The target was a DUF2969 family protein from an unclassified Streptococcus, possibly a single domain of it. Its binding site combined strands, an adjoining loop and one side of a helix, with exposed hydrophobic side chains among polar and charged ones.

Target sequence: MTKQEALEIIKNENLKVNWFNSHPVEENEMVIEQKEEFYNVYGTDERAAILGIVETFNSLSEALENLIYRARL

The binder was an antibody Fv, numbered here sequentially along each chain.

Starting design: VH: EVQLVESGGGLVQPGGSLRLSCAASGFTLRYQQMHWVRQAPGKGLEWVASIDVYYKYPSYADSVKGRFTISADTSKNTAYLQMNSLRAEDTAVYYCARREVITDSGGYYVSTFDYWGQGTLVTVSS VL: DIQMTQSPSSLSASVGDRVTITCRASQSIVGLLAWYQQKPGKAPKLLIYSTSTLQSGVPSRFSGSRSGTDFTLTISSLQPEDFATYYCQQHFSGGKFTFGQGTKVEIK

This is the structural model for those sequences.
Amino acid sequence: MTKQEALEIIKNENLKVNWFNSHPVEENEMVIEQKEEFYNVYGTDERAAILGIVETFNSLSEALENLIYRARL
Amino acid sequence: EVQLVESGGGLVQPGGSLRLSCAASGFTLRYQQMHWVRQAPGKGLEWVASIDVYYKYPSYADSVKGRFTISADTSKNTAYLQMNSLRAEDTAVYYCARREVITDSGGYYVSTFDYWGQGTLVTVSS
Amino acid sequence: DIQMTQSPSSLSASVGDRVTITCRASQSIVGLLAWYQQKPGKAPKLLIYSTSTLQSGVPSRFSGSRSGTDFTLTISSLQPEDFATYYCQQHFSGGKFTFGQGTKVEIK
Repeated sequence: MTKQEALEIIKNENLKVNWFNSHPVEENEMVIEQKEEFYNVYGTDERAAILGIVETFNSLSEALENLIYRARL
Repeated sequence: EVQLVESGGGLVQPGGSLRLSCAASGFTLRYQQMHWVRQAPGKGLEWVASIDVYYKYPSYADSVKGRFTISADTSKNTAYLQMNSLRAEDTAVYYCARREVITDSGGYYVSTFDYWGQGTLVTVSS
Repeated sequence: DIQMTQSPSSLSASVGDRVTITCRASQSIVGLLAWYQQKPGKAPKLLIYSTSTLQSGVPSRFSGSRSGTDFTLTISSLQPEDFATYYCQQHFSGGKFTFGQGTKVEIK
């Protein structure tokens, strides 16, 4: 999955995603961020705290697939 | 106290099926990622499968993909490994383990297996 | 996938010896490496995470270090209870973890 494909899905399905720190972390969203060569993906709860597991990827494509899958839940 | 207890191991013929259970106590599975790691007799550890319980997101090692299915039932606080089309090379002690994620001093997210069950033996032979 | 190459496969040492075990990652994992101890008939036990951070309750004779993709577990003064097999493990990349092959430490 490319960045362009992911952005189109996010827009068309109205998924609540914090795209590479485009805003401060908010409640009830999926977050994708980059730390050096890694990508972190996690969801947040109603208090903007991390919900469940933070996934770390060395592949942007895999990170985006995980992000979209979890955002659709 | 956190405990993980595997069950469902046994002797099975090649091509057969088994379902392993991992009963958790001392914590709720809902927000956890649960893993199966196996160890063939006299061999090293091999990661098999994981499930993010909240998001229902499974992952599999290539060696088991298409044959094994990981799942969880939060009402029973139990994770499962359905093993189909079993082969002799699937003979192992199967451990379930809980993934813990820690933020290290460099700000990286670090994953470990902080709790393991006792293991359950699966023997696949004619 | 990230492969972890561990050496030696086994070693024999005396109580009080300094023991060194190495693990090499096939690509950069930064410091995201853990060490586990496994005694016969038991589940693995976490010793060290993030290369060098000791898990609670682990004796200070255990230490970890890194040079690039080469990681080292050191036991500064081997004790009788340290007879075990040791595994390294990389711990990231979408839940697809890999373990080294193991190093069996035997007491002479």

Residues marked heavy or light belong to the binder. All structures, and all judgments of whether a mutation helped binding, were computed rather than measured. Each variant was built on the running best and compared with it.

With heavy Y109L, the predicted hold on the target loosened greatly. This CDR-H3 tyrosine had packed against target N40, I50 and V54. The leucine variant yielded no reliable bound structure, so the contacts could not show what had caused the drop.

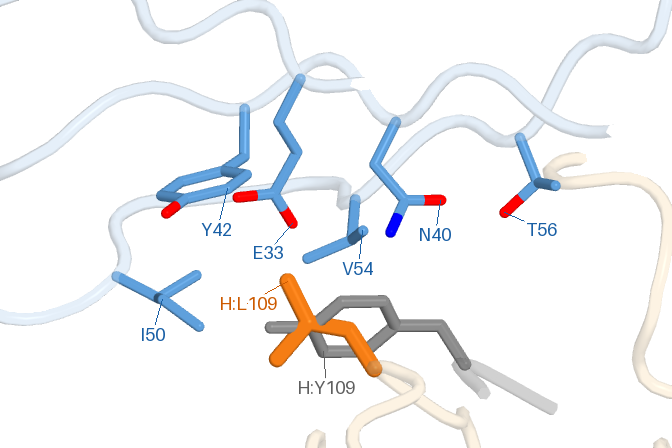
Heavy Y109L near target N40, I50 and V54, with the old side chain gray, the new one orange and target residues blue. The close-ups each come from a single predicted structure, whose polar contacts are dashed; the text follows the consensus of the predictions, so the two can differ.

Heavy Y54T and light S28G were evaluated together, and the computed call was strongly unfavorable. In CDR-H2, the tyrosine had spanned target L51 and L73, whereas the shorter threonine reached only L51. In CDR-L1, glycine gave up the serine's faint contact with target E37. Reduced hydrophobic cover or a more flexible loop could have been responsible.

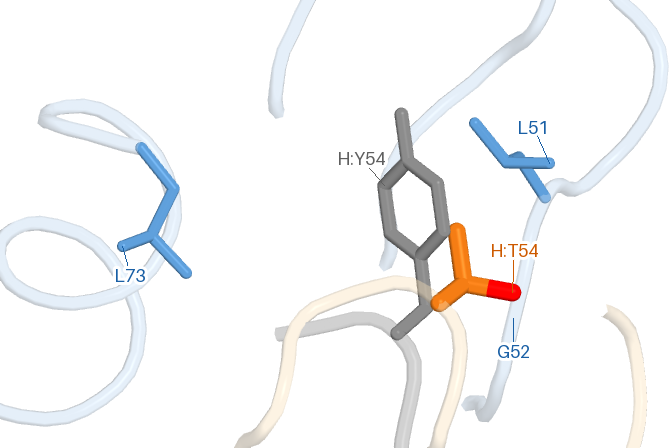
Heavy Y54T beside target L51, G52 and L73.

Introduced into CDR-L1, light L32E gave a lower predicted affinity. The leucine had grazed target F38, while the glutamate found no steady partner. A carboxylate, which prefers water, was probably a poor neighbor for that aromatic ring.

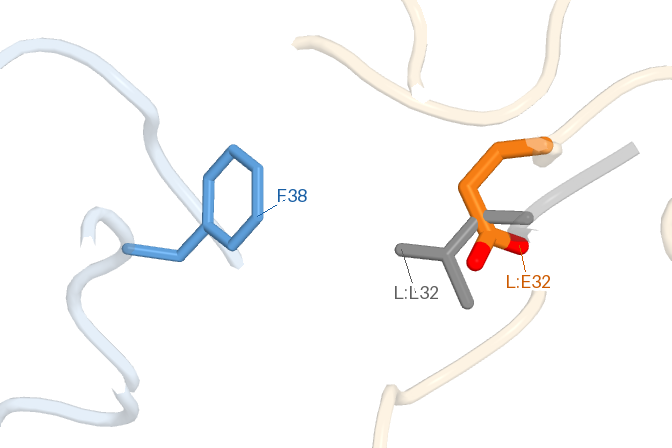
Light L32E beside target F38.

With heavy V101M, the modelled hold tightened. The CDR-H3 valine had packed on target I53 alone, and the longer, flexible methionine covered V54 as well. That extra hydrophobic contact apparently outweighed the loss of heavy Q33's packing on target I53 and heavy R99's hydrogen bond to the target V54 backbone. This variant became the running best.

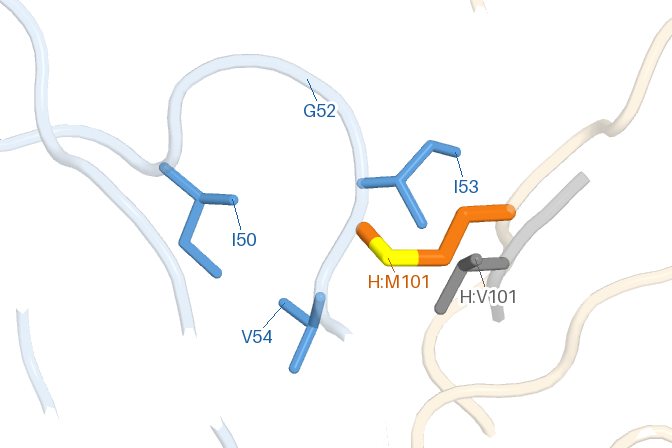
Heavy V101M among target I50, G52, I53 and V54.

For light G95S, the computed call was favorable. The CDR-L3 glycine had only brushed target E55, but serine hydrogen-bonded to it through both backbone and side chain. A small hydroxyl donor plausibly suited this acidic spot, and the mutation was carried forward.

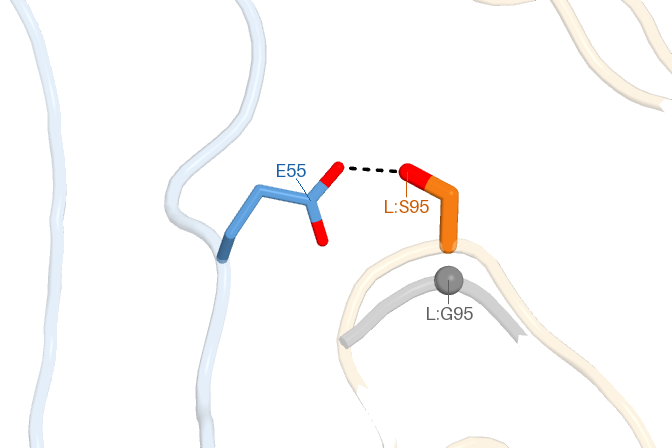
Light G95S beside target E55.

Heavy Y57L left the predicted affinity about the same. The CDR-H2 tyrosine had rested on N66 and Y69 of the target helix, and leucine kept only Y69. Elsewhere, light F92 gained packing on target F57, while light S95 lost its bonds to target E55. These shifts may have offset one another, and the running best stood.

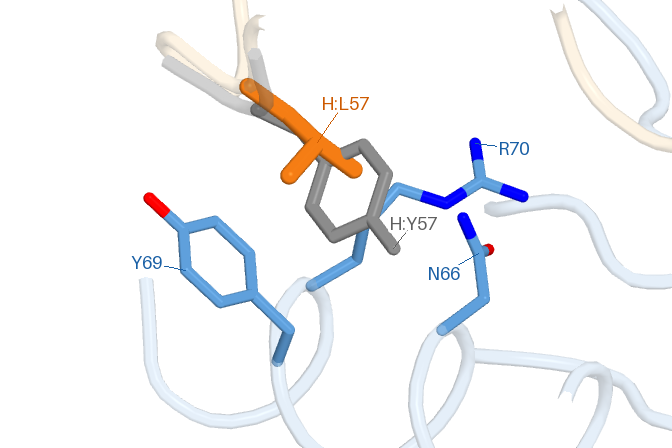
Heavy Y57L beside target N66, Y69 and R70.

With heavy Y54W and heavy R99E, the predicted hold became much looser. Tryptophan kept the contact with target L51 but not L73. In CDR-H3, the arginine had packed on target I53 and formed a salt bridge with E55, whereas glutamate merely skimmed I53. Heavy Q33 also lost its hydrogen bond to target E55, and light Q27 and F92 let go of target N58. New contacts, including a salt bridge from heavy D52 to target R70, did not compensate. Placing an acid near an acid was a likely cause, although neither mutation was tested alone.

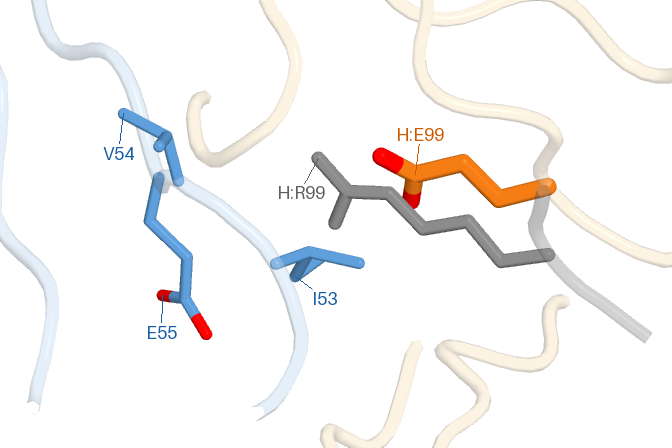
Heavy R99E beside target I53, V54 and E55.

Heavy Y31L and light H91K together drew a neutral computed call. In CDR-H1, leucine kept the tyrosine's packing on target L51 and added G52. Neither residue at light 91, in CDR-L3, held a steady target contact. Heavy Q33 regained target I53, but heavy Y54 lost target L73, and light G94 and S95 lost backbone hydrogen bonds to the target. Gains and losses seemed to balance, and the pair was not kept.

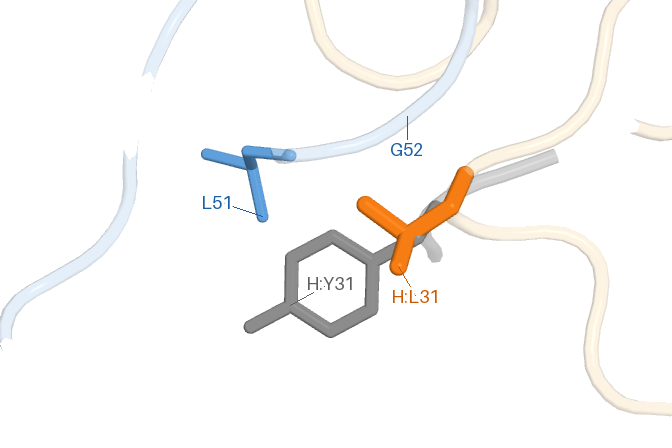
Heavy Y31L beside target L51 and G52.

Heavy Y57W roughly conserved the modelled affinity. Tryptophan lay against target N66 and Y69 just as tyrosine had, so the larger ring appeared to fit without adding anything. The running best was unchanged.

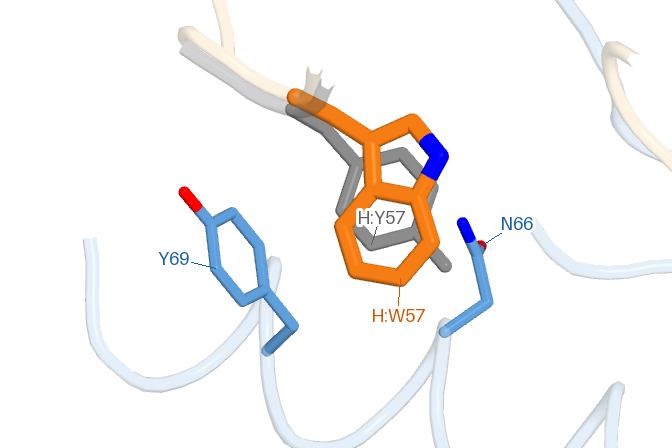
Heavy Y57W beside target N66 and Y69.

With heavy Y31L and heavy Y57L combined, the predicted hold tightened. Heavy L31 again added target G52 to L51, and heavy L57 kept target Y69 while exchanging N66 for R70. Heavy Q33 recovered its packing on target I53, though light S95 lost its bonds to target E55. The compact leucines may have let the heavy chain settle better against the loop and helix. Neither had helped in its earlier variant, so the credit went to the pair, and both were carried forward.

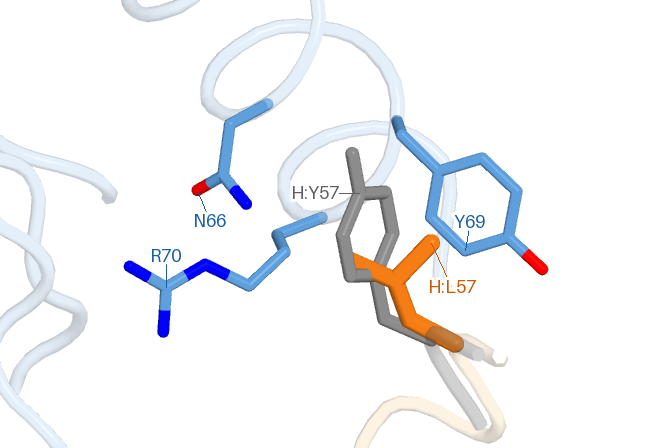
Heavy Y57L near target N66, Y69 and R70.

Heavy Y54S with light G94Y received a strongly unfavorable computed call. Serine gave up the tyrosine's packing on target L51 and only grazed G52. In CDR-L3, the new tyrosine packed on target E55 and F57, but the glycine's backbone hydrogen bond with target T56 disappeared. Heavy Y55 took over target L51 from heavy L31, while heavy K56 and light Q27 lost hydrogen bonds to target Y69 and N58, respectively. Either mutation could have unsettled the interface.

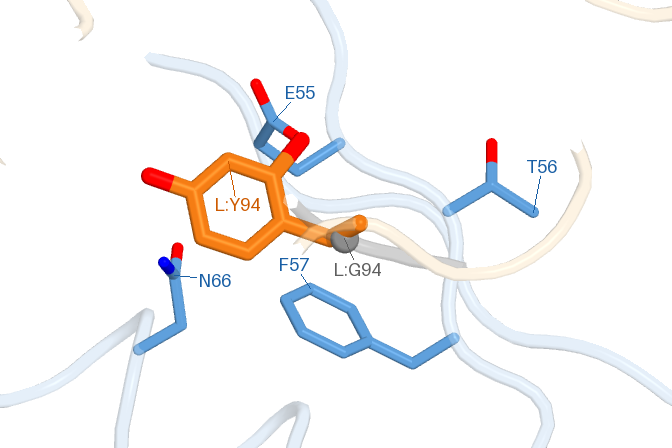
Light G94Y among target E55, T56, F57 and N66.

Introduced into CDR-H2, heavy Y55Q sharply reduced the predicted affinity. The tyrosine had packed against target M30, R70 and L73, and glutamine retained only the last two. A polar amide was probably a poor substitute for a broad ring on this largely hydrophobic patch.

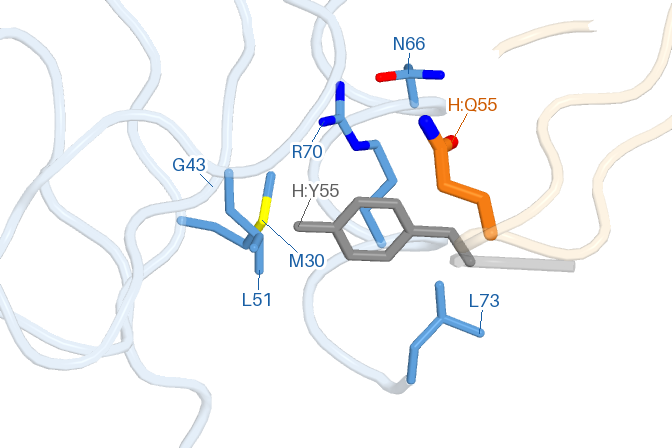
Heavy Y55Q near target M30, R70 and L73.

With heavy Y109K and light S95K, the modelled hold loosened. The heavy-chain lysine just reached target I50, in place of the tyrosine's packing on N40, I50 and V54. The light-chain lysine traded the serine's faint contact with target E55 for equally faint ones with N58 and E62. Neither new charge formed a salt bridge, and their separate effects were unknown.

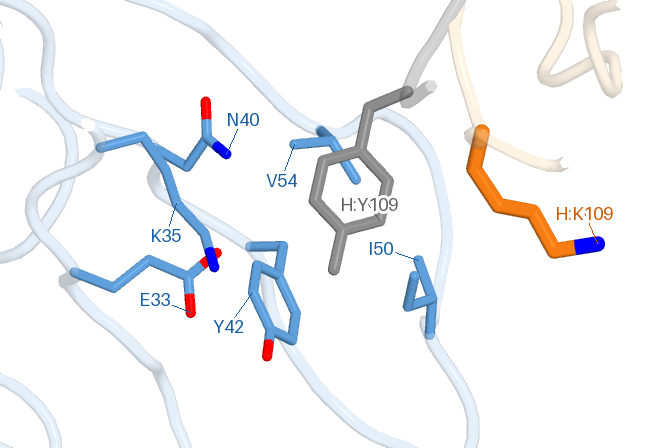
Heavy Y109K near target N40, I50 and V54.

For heavy Y109T, the computed call was neutral, and the running best stood. Threonine made no steady target contact, yet losing the tyrosine's packing on target N40, I50 and V54 carried no clear cost. The contacts did not explain why threonine was tolerated when leucine, in an earlier background, had not been.

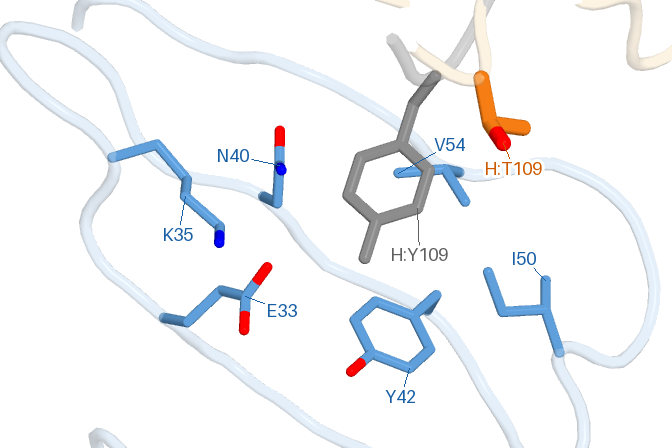
Heavy Y109T near target N40, I50 and V54.

Heavy S111G gave a far lower predicted affinity. The CDR-H3 serine had made only marginal contact with target I53, and the glycine variant produced no dependable bound structure. So slight a contact hardly explained the loss, but glycine may have left the loop too flexible.

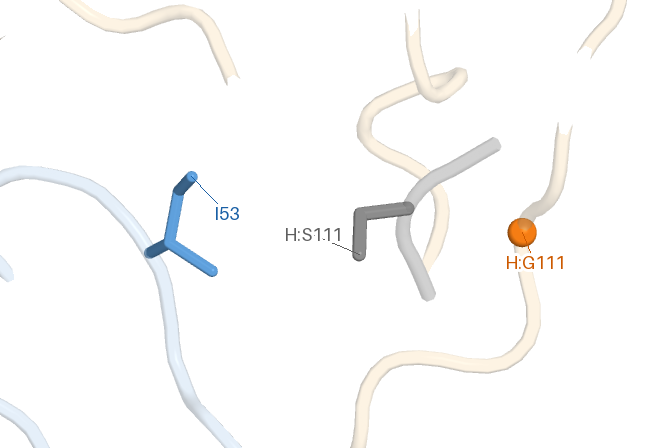
Heavy S111G beside target I53.

The best design overall carried heavy Y31L, Y57L and V101M with light G95S. It was predicted to bind far better than the start, with a confidently modelled interface.

Final design: VH: EVQLVESGGGLVQPGGSLRLSCAASGFTLRLQQMHWVRQAPGKGLEWVASIDVYYKLPSYADSVKGRFTISADTSKNTAYLQMNSLRAEDTAVYYCARREMITDSGGYYVSTFDYWGQGTLVTVSS VL: DIQMTQSPSSLSASVGDRVTITCRASQSIVGLLAWYQQKPGKAPKLLIYSTSTLQSGVPSRFSGSRSGTDFTLTISSLQPEDFATYYCQQHFSGSKFTFGQGTKVEIK

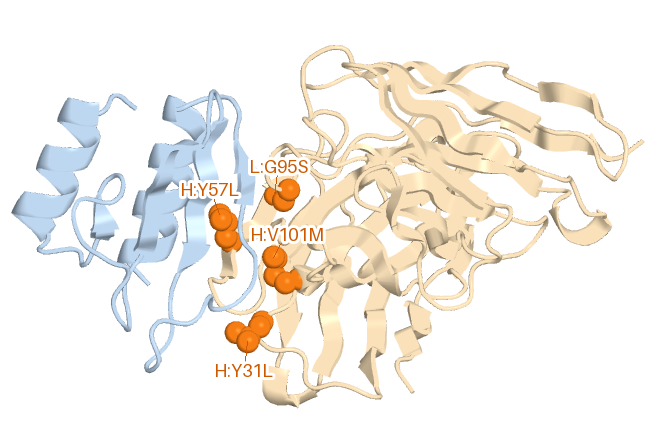
The final complex, with the target pale blue, the binder pale orange and side chains that differ from the start as orange spheres.

The predictions favored hydrophobic cover for target L51 through V54, with methionine at heavy 101 and leucine at heavy 31. The target helix accepted leucine, tyrosine or tryptophan at heavy 57, with the two leucines together faring best. Tyrosine was preferred over glutamine at heavy 55, against target M30, R70 and L73. It also looked safest at heavy 54, although every replacement there came with a second mutation. Heavy 109 tolerated tyrosine or threonine.

At target E55, the models favored keeping the salt bridge from heavy R99 and the hydrogen bond from heavy Q33. Serine helped at light 95, though its bonds did not persist. Light G94 supplied a backbone bond to target T56, and light V30 and F92 covered target F38. The predictions argued against glutamate at light 32, leucine at heavy 109 and glycine at heavy 111. Less certainly, given the paired mutations, they also disfavored an acid at heavy 99, a bulky residue at light 94 and lysine at heavy 109 or light 95.